# Mutating a minibinder against a molybdopterin synthase sulfur carrier subunit

The target is the molybdopterin synthase sulfur carrier subunit from an Actinomycetes bacterium.

Target sequence: MPTIRIPPILRPEAGNNRQVETGGSTVREALNELVTTYPGLANRIFAGDELPQFLNVFIDGQDVRLFDGLDTAVSPGTTVILLPAVAGGAR

Starting binder: HNLSKEELLKIIEEVAEKALEDPEKSKEYIEFLKNLFETQENAILYEGEIYNLLVNIGKERLEKDPSKEVVDVFFEILDVQHDAIQKLKKENQ

The two are predicted to dock like this:
């Protein structure tokens, strides 16, 4: 099962978990399962059918936007890192 | 004695980079960062800019070395910043 690492700022909406194991074979499927389990994350993880501009999602140290975005493949050994930016910082 | 914004950001950048470059000795660097976050008035005032700086430093390092050890150090740095700010916010209530 892919593992999603939860940064401290998101943990209150993720049951205070440091990480969550999910199913799925793409980033989209894994994040949909995360949001299904923790509905309070919905607006932090998705902007409609896309990733919001302020959310960085990393696999193997690389931003998924450099590949297939939400359609990027994941596997049971994959670690997905969620890193929201805060408003008002550098663009 | 409080560091200026520029001095604080530069020190945070240098120490965070060292912690990520040497995960085996990162505990000393992380403890230094924790002390800065807990004692510097500008660490509270510029919390968002510091967080964004740390995220950028971590992104750059993880692109070179995405190992579990580096990820763990990075999240520990984020944890100590978050915890320090939350502690100070509670003390001011």
């Amino acid at each position: 099962m892919p593992t999603i690492r939860i940064p401290p700022i998101l943990r209150p909406e993720a049951g205070n978990n440091r990480q969550v194991e999910t199913g799925g074979s793409t980033v989209r499927e894994a994040l949909n399962e995360l949001v299904t389990t923790y509905p309070g994350l919905a607006n932090r993880i998705f902007a409609g059918d896309e990733l919001p501009q302020f959310l960085n999602v990393f696999i193997d140290g690389q931003d998924v936007r450099l590949f297939d975005g939400l359609d990027t493949a994941v596997s049971p050994g994959t670690t997905v890192i969620l890193l929201p930016a805060v408003a008002g910082g550098a663009r | 004695h409080n560091l200026s914004k520029e001095e604080l950001l530069k020190i945070i950048e240098e120490v965070a980079e060292k912690a990520l470059e040497d995960p085996e000795k990162s505990k000393e660097y992380i403890e230094f960062l924790k002390n800065l976050f807990e004692t510097q008035e500008n660490a509270i005032l510029y919390e968002g800019e510091i967080y964004n700086l740390l995220v950028n430093i971590g992104k750059e390092r993880l692109e070179k070395d995405p190992s579990k050890e580096v990820v763990d150090v990075f999240f520990e740095i984020l944890d100590v910043q978050h915890d320090a700010i939350q502690k100070l916010k509670k003390e001011n209530q």

Every structure and outcome here is computed rather than measured, with each effect judged by comparing predicted interfaces.

## Leu62Arg, Pro66Ser, Phe75Tyr and Asp79Asn

The binder's Phe75 rests against target Arg5, Pro7 and Ile81, while Asp79 forms salt bridges with target Arg11 and Arg18. Binder Pro66 meets target Asp60, which Leu62 only grazes. What happens when all four become more polar?

Prediction: The variant is far less likely to bind than the starting design, and the model cannot place it confidently. Losing Asp79's negative charge beside two arginines is one plausible cause.

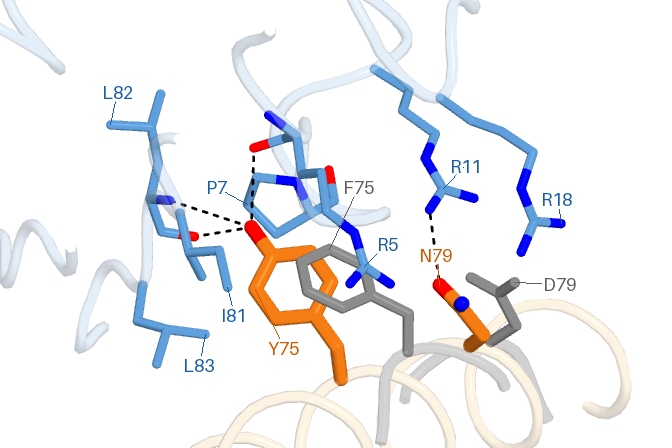
Phe75Tyr and Asp79Asn near target Arg5, Pro7, Arg11 and Arg18, with old side chains gray, new ones orange and target residues blue. These views use one predicted model apiece and draw its polar contacts as dashes; a bond that most other predictions lack is treated as absent in the text.

## Glu21Lys, Glu24Lys, Glu41Ser and Glu63Lys

Of these binder glutamates, only Glu63 reaches the target, brushing its Gly61. Does removing four negative charges matter?

Prediction: By the model, this variant is more likely to bind, and it becomes the current lead. Binder Lys63 lightly touches target Gly61 and Gln62. The unmutated binder Lys59 gains a hydrogen bond to target Asn56 and packing against Leu83, so the benefit may be indirect. No single mutation can take the credit.

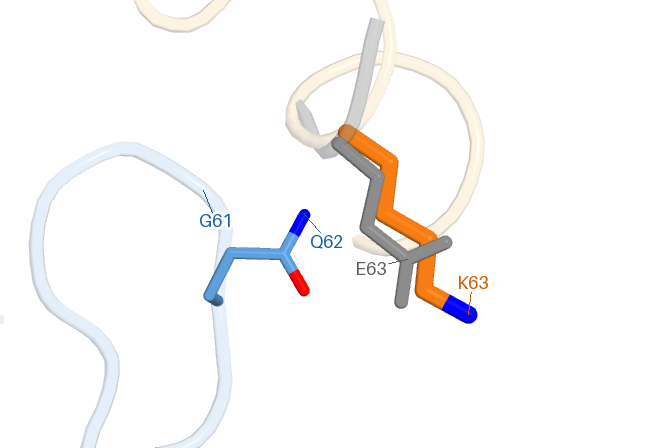
Glu63Lys beside target Gly61 and Gln62.

## Leu45Ile, Tyr51Ser and Phe75Trp

In the current lead, Tyr51 lies against target Ile9 and Val86 and hydrogen-bonds to the backbone of target Pro84. Binder Phe75 covers target Arg5, Ile6, Pro7 and Ile81, while Leu45 has no lasting contact. Can one aromatic shrink while the other grows?

Prediction: Binding becomes much less likely, with no reliable modelled arrangement. Serine probably cannot span tyrosine's distance, and tryptophan may crowd its site.

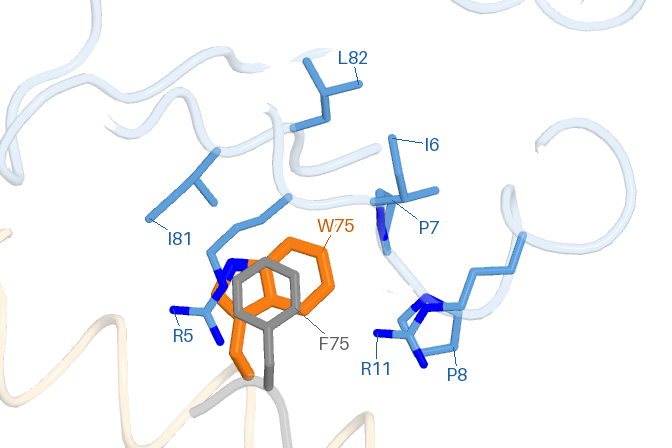
Phe75Trp with target Arg5, Ile6, Pro7 and Ile81.

## Gly48Thr, Asn52Asp, Phe74Tyr and Asp79Trp

Binder Asn52 hydrogen-bonds to the backbone of target Val86, which Gly48 skims. Binder Phe74 contacts target Leu83, and Asp79 pairs with the two target arginines. How does this set fare?

Prediction: The model rates it far less likely to bind and finds no convincing placement. Tryptophan cannot form Asp79's salt bridges, and aspartate lacks asparagine's side-chain hydrogen-bond donor. Either loss could contribute.

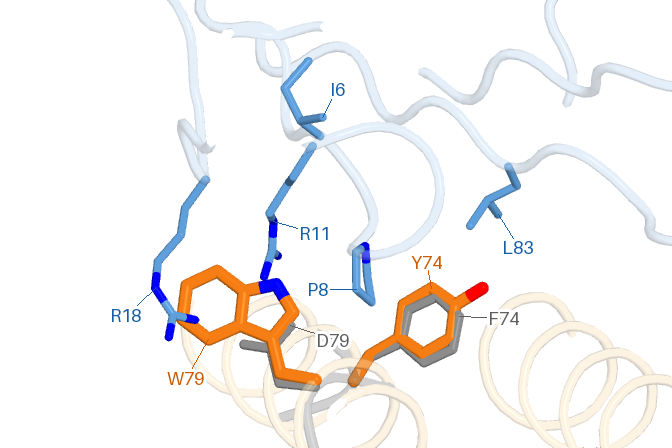
Asp79Trp and Phe74Tyr, overlaid on the earlier design's pose, near target Arg11, Arg18 and Leu83.

## Glu49Tyr, Tyr51Val and Leu78Val

Binder Glu49 touches target Gly89, Tyr51 reaches target Ile9, Pro84 and Val86, and Leu78 leans on target Pro8. Will two valines and a new tyrosine serve?

Prediction: This combination is much less likely to bind, and its position is uncertain. Valine is shorter than both residues it replaces and favors helices less than leucine, so the packing may loosen.

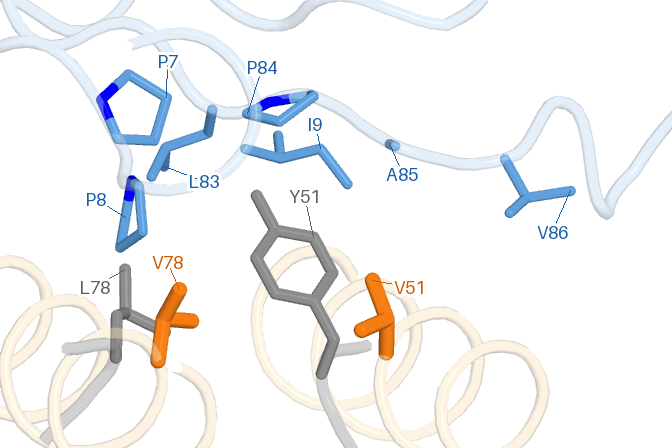
Tyr51Val and Leu78Val facing target Pro8, Ile9, Pro84 and Val86.

## Glu49Gln, Asn52Leu and Phe75Trp

Binder Glu49 and Asn52 meet the target's tail at Gly89 and Val86, while Phe75 sits on the target patch around Pro7. Does a larger ring fit alongside these two swaps?

Prediction: The modelled chance of binding falls sharply, and no dependable complex emerges. Leucine's side chain cannot hydrogen-bond, though Phe75Trp, seen in an earlier large drop, is also a suspect.

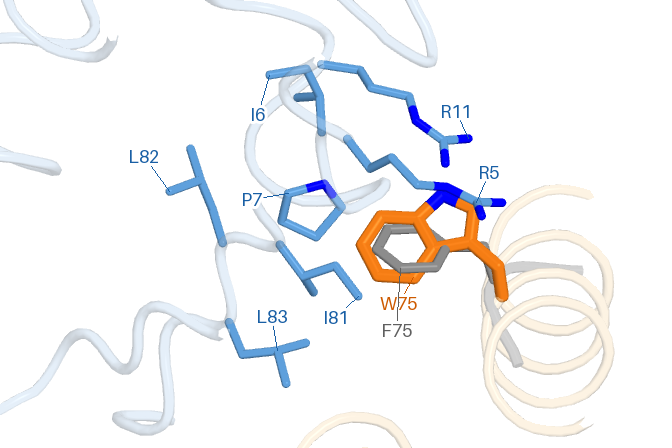
Phe75Trp beside target Arg5, Pro7 and Ile81.

## Leu45Phe, Glu49Gln, Phe75Ile and His82Asn

Binder Leu45 has no regular partner, and Glu49 meets target Gly89. On the binder's fourth helix, Phe75 covers target Pro7 and its neighbors, and His82 touches target Pro8. Can these last two do without rings?

Prediction: The variant is far less likely to bind, by the model, which leaves its docking unresolved. Isoleucine is hydrophobic but may lack the broad, flat face this patch seems to suit.

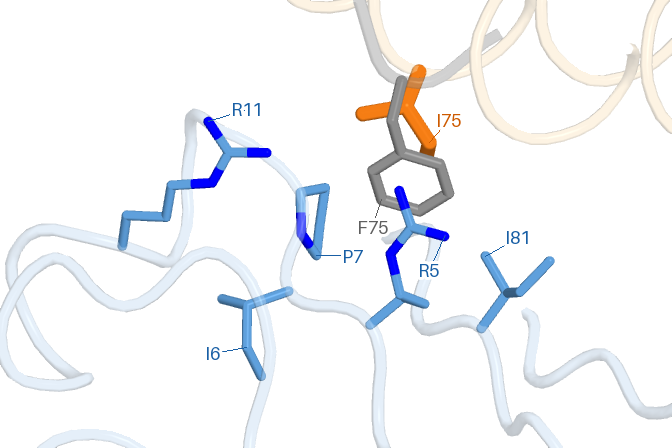
Phe75Ile near target Arg5, Ile6, Pro7 and Ile81.

## Asp72Glu, Phe75Lys, Leu78Phe and Asp79Asn

All four lie on the binder's fourth helix. Asp72 and Phe75 both meet target Arg5, Leu78 meets target Pro8, and Asp79 pairs with target Arg11 and Arg18. What does a more positive face do?

Prediction: It makes binding much less likely, with no trustworthy pose. Adding a lysine and removing an acid probably works against a surface carrying three arginines.

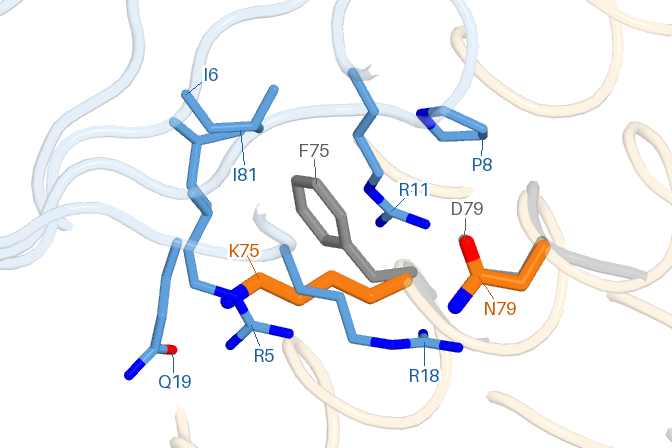
Phe75Lys and Asp79Asn, superimposed on the earlier design's pose, near target Arg5, Arg11 and Arg18.

## Tyr46Trp, Gly48Glu, Phe75Val and His82Ala

Binder Tyr46 makes no consistent contact, and Gly48 skims target Val86 and Gly89. Binder Phe75 and His82 cover target Pro7 and Pro8, respectively. What if the first pair grows and the second shrinks?

Prediction: The model considers binding far less likely and settles on no clear arrangement. Valine and alanine may leave the target's prolines poorly covered.

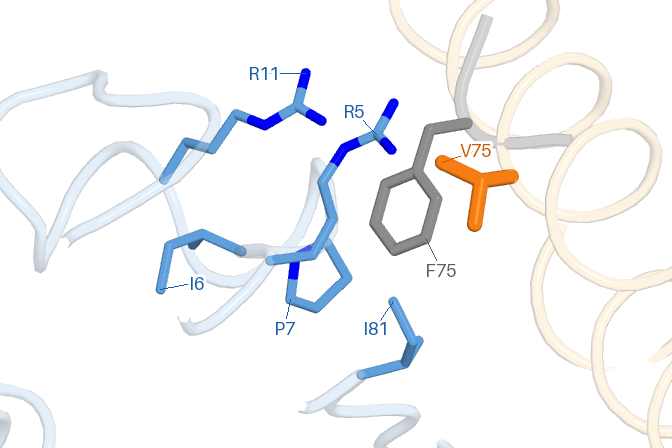
Phe75Val opposite target Arg5, Pro7 and Ile81.

## Tyr51Trp, Asn52Trp, Asp72Glu and Phe74Ile

Binder Tyr51 and Asn52 hydrogen-bond to the target backbone at Pro84 and Val86. Binder Asp72 pairs with target Arg5, and Phe74 contacts target Leu83. Does a set with two tryptophans help?

Prediction: This variant is less likely to bind. Binder Trp51 keeps the backbone bond and extends to target Pro8 and Ala87, and Glu72 keeps the salt bridge. However, binder Trp52 loses its hydrogen bond, Ile74 hardly reaches target Leu83, and Lys59 releases target Asn56 and Leu83. These losses seem to outweigh the added packing.

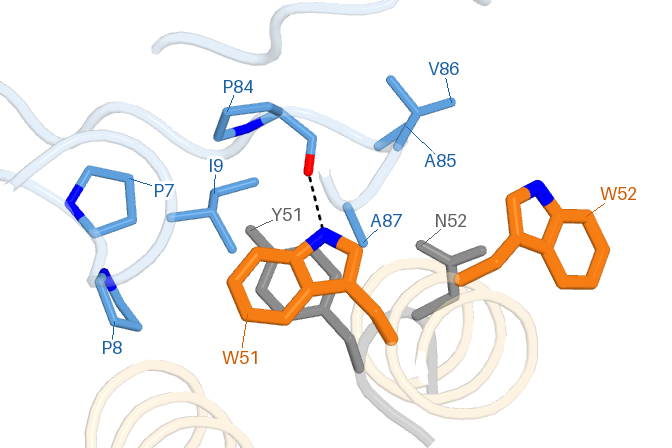
Tyr51Trp and Asn52Trp among target Pro8, Ile9, Pro84 and Val86.

## Leu45Phe, Gly48Asp, Phe74Leu and Phe75Leu

Binder Leu45 has no stable contact, and Gly48 just reaches target Val86. Binder Phe74 rests on target Leu83, and Phe75 spans target Arg5, Ile6, Pro7 and Ile81. Can leucines replace both rings?

Prediction: By the model, the variant is much less likely to bind. Binder Leu74 still meets target Leu83 and Asp48 settles against target Val86, but Leu75 loses target Ile6 and Pro7. Binder Pro66 leaves target Asp60, and Lys68 comes close to the like-charged target Arg5. Thinner coverage and repulsion may both hurt, despite new packing by binder Leu62.

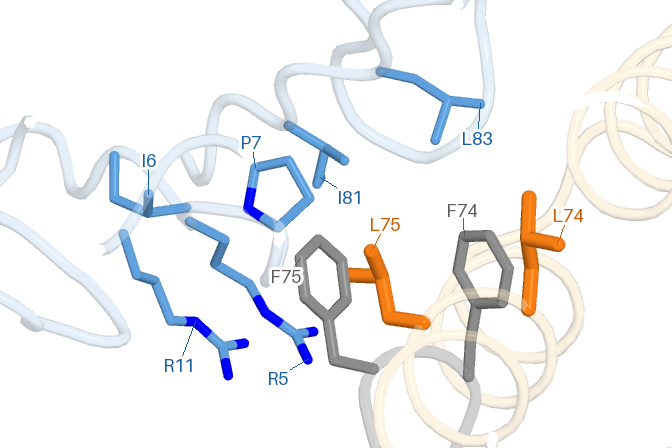
Phe75Leu and Phe74Leu with target Arg5, Pro7, Ile81 and Leu83.

## Tyr46Glu, Gly48Ala, Pro66Ile and Phe75Arg

Binder Tyr46 and Gly48 have little or no contact, the loop residue Pro66 touches target Asp60, and Phe75 lies against target Arg5, Pro7 and Ile81. Is there room for an arginine?

Prediction: Binding is far less likely, and the model offers no firm placement. The new arginine could repel target Arg5 while covering the hydrophobic patch poorly.

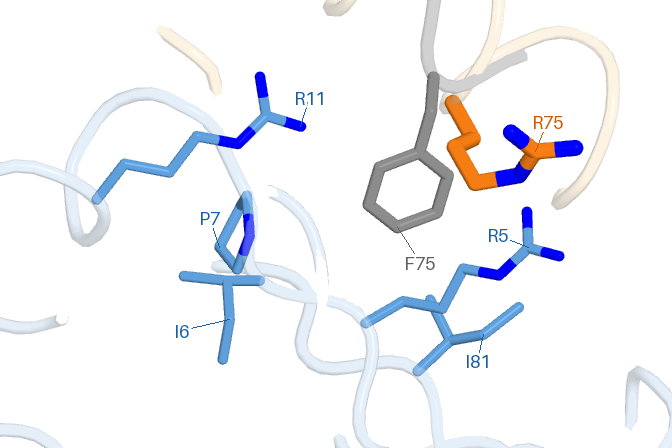
Phe75Arg near target Arg5, Pro7 and Ile81.

## Gly48Pro, Asn52Asp, Pro66Ser and Ile85Phe

Binder Gly48 grazes target Val86, whose backbone bonds to Asn52. Binder Pro66 contacts target Asp60, and Ile85 has no steady partner. How do these swaps balance out?

Prediction: The result is less likely to bind than the current lead. Binder Ser66 gains a hydrogen bond to the backbone of target Asp60, but Asp52 loses the one to target Val86. Binder Tyr51 slips off target Ile9, and Lys59 loses its bond to target Asn56 and its packing on Leu83. Proline may disturb the binder's third helix, which carries all three weakened positions.

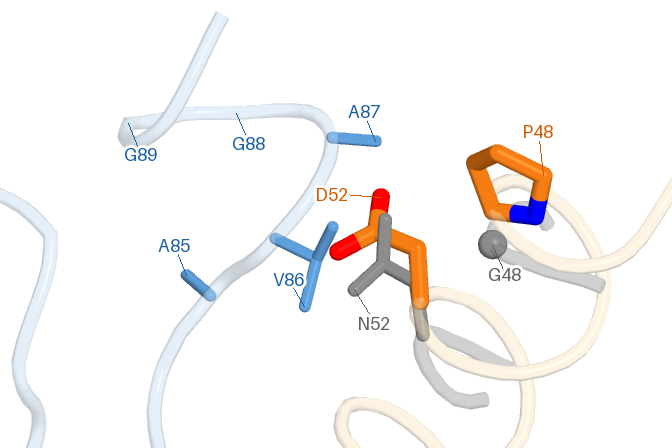
Asn52Asp and Gly48Pro along target Ala85 to Gly89.

## Lys59Phe, Asp79Glu and His82Thr

Binder Lys59 hydrogen-bonds to target Asn56 and lies along target Phe58 and Leu83. Binder Asp79 pairs with target Arg11 and Arg18, and His82 touches target Pro8. Does trading the lysine for a ring pay off?

Prediction: The model finds this variant much less likely to bind, and the binder shifts. Its Glu79 keeps both salt bridges and Thr82 still meets target Pro8, but Phe59 loses the hydrogen bond and target Leu83. Binder Asn52 switches its bond to target Ala87, while Pro66 and Leu78 lose their contacts. Lysine's long stem and polar tip may help hold the alignment.

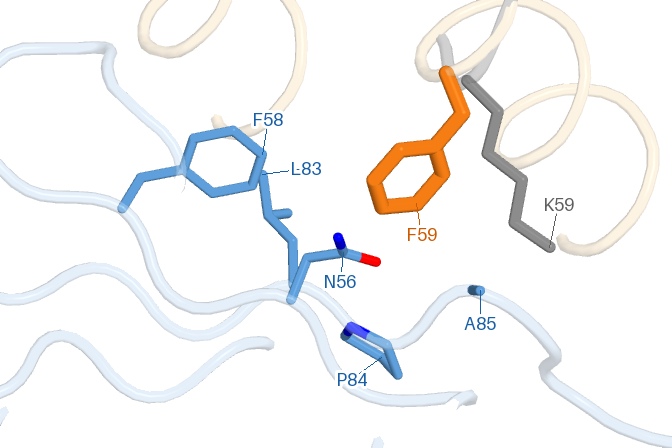
Lys59Phe near target Asn56, Phe58 and Leu83, with the old binder overlaid on the new pose.

## Tyr51Phe, Lys59Leu, Leu62Lys and Lys63Arg

Binder Tyr51 and Lys59 hydrogen-bond to target Pro84 and Asn56, while Leu62 and Lys63 brush target Gly61. Is hydrophobic packing enough at the first two positions?

Prediction: This variant is far less likely to bind, with no confidently modelled complex. Neither phenylalanine nor leucine has a polar tip, so losing both hydrogen bonds is a reasonable explanation.

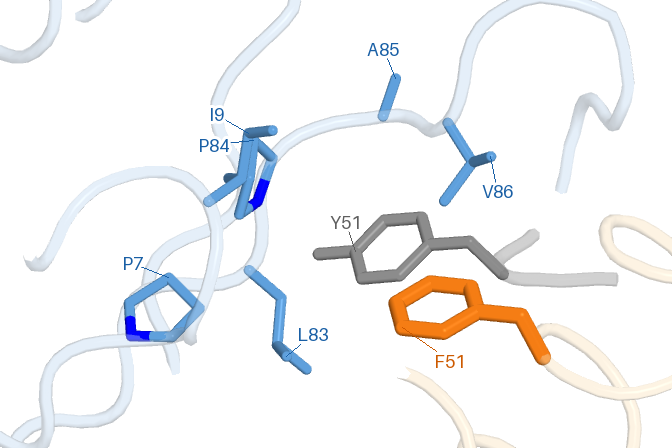
Tyr51Phe beside target Ile9, Pro84 and Val86.

## Glu49Thr, Tyr51Leu, Val71Met and Asp79Trp

Binder Glu49 touches target Gly89, Tyr51 bonds to target Pro84, Val71 meets target Ile81, and Asp79 pairs with target Arg11 and Arg18. Would a more hydrophobic face do better?

Prediction: The likelihood of binding drops steeply, and the model cannot position the binder with confidence. The new side chains probably cannot compensate for giving up the backbone bond and the salt bridges.

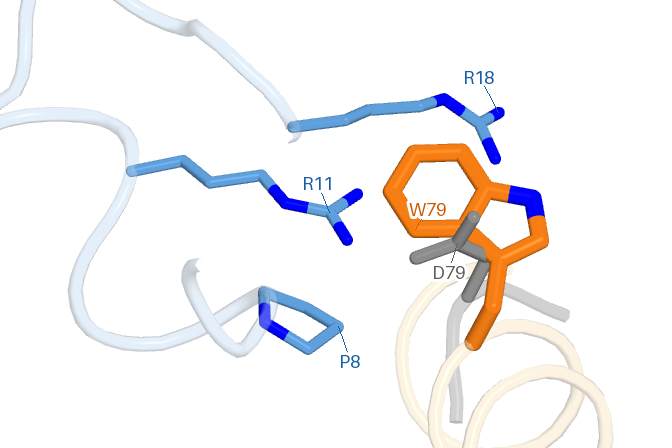
Asp79Trp by target Pro8, Arg11 and Arg18.

## Asp22Glu, Val55Ser and Val73Ile

Binder Val55 sits against target Leu83, whereas Asp22 and Val73 make no sustained contact. What follows when a small polar residue takes over a hydrophobic contact?

Prediction: The variant is more likely to bind, by the model, and becomes the current lead, carrying all three mutations forward. Binder Ser55 only grazes target Leu83, while Tyr51 gains packing against target Pro84. The smaller residue may let the tyrosine settle closer, although the two mutations without contacts could also contribute.

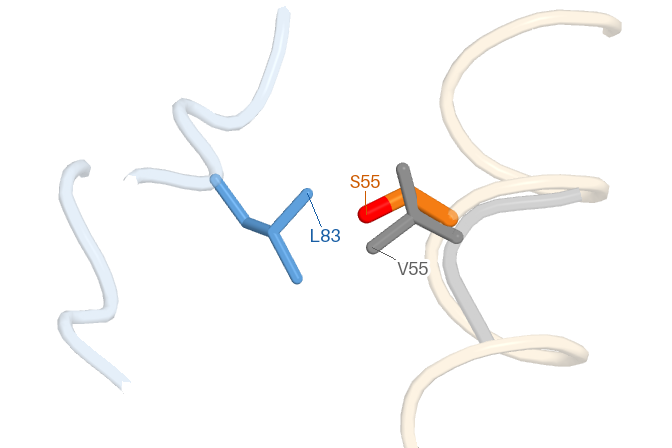
Val55Ser next to target Leu83.

## Asn52Lys, Lys63Glu, Phe75Trp and Asp79Pro

In the current lead, Asn52 bonds to target Val86 and Lys63 skims target Gly61 and Gln62. Binder Phe75 covers target Arg5, Pro7 and Ile81, and Asp79 holds its two salt bridges. Can the interface absorb these four mutations?

Prediction: Modelled binding is much less likely, and no reliable pose appears. Proline removes the acid and may kink the binder's fourth helix, next to an already enlarged ring.

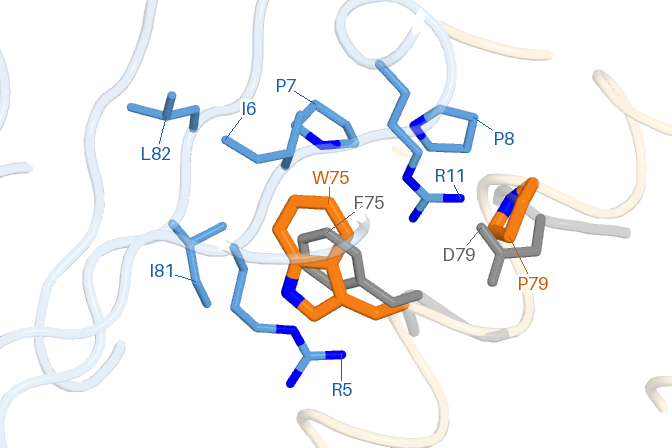
Phe75Trp and Asp79Pro, placed on the earlier design's pose, near target Arg5, Pro7, Arg11 and Arg18.

## Tyr51His, Pro66Ala and Phe75Pro

Binder Tyr51 nestles against target Ile9, Pro84 and Val86, Pro66 touches target Asp60, and Phe75 covers the target's Pro7 patch. Will smaller side chains suffice?

Prediction: The model makes this variant far less likely to bind and cannot dock it convincingly. Histidine may fall short of tyrosine's reach, and proline probably costs both packing and helix stability.

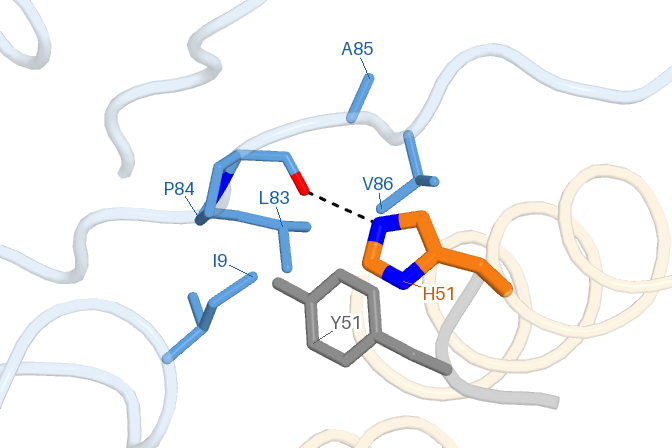
Tyr51His near target Ile9, Pro84 and Val86.

## The final design

The best design overall carries Glu21Lys, Asp22Glu, Glu24Lys, Glu41Ser, Val55Ser, Glu63Lys and Val73Ile. The model rates it more likely to bind than the start and is confident in its interface.

Final binder: HNLSKEELLKIIEEVAEKALKEPKKSKEYIEFLKNLFETQSNAILYEGEIYNLLSNIGKERLKKDPSKEVVDIFFEILDVQHDAIQKLKKENQ

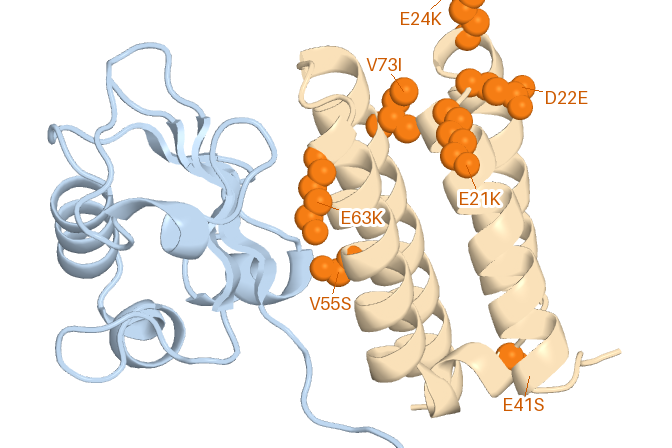
The final complex, with the target pale blue, the binder pale orange and the side chains that differ from the start as orange spheres.

## What this target wants from a binder

Because mutations always come in groups, these preferences are inferences. On the binder's fourth helix, the predictions favor phenylalanine at position 75, lying over target Arg5, Pro7 and Ile81. Every variant that replaces it is much less likely to bind. They also favor acids at binder positions 72 and 79, facing target Arg5 and the Arg11 and Arg18 pair. Binder Val71 and Phe74 supply hydrophobic cover for target Ile81 and Leu83, while Leu78 and His82 enclose target Pro8.

On the third helix, the predictions favor side chains that both pack and hydrogen-bond: binder Tyr51 to the backbone of target Pro84, Asn52 to that of target Val86, and Lys59 to target Asn56. A small serine is accommodated at binder position 55, and the loop's Pro66 adds a contact with target Asp60.

The predictions disfavor stripping those polar groups, adding positive charge near the target's arginines, and putting proline into either contact helix. The predicted gains come from sets of mutations that leave these anchors intact and mostly alter residues at or beyond the edge of the interface.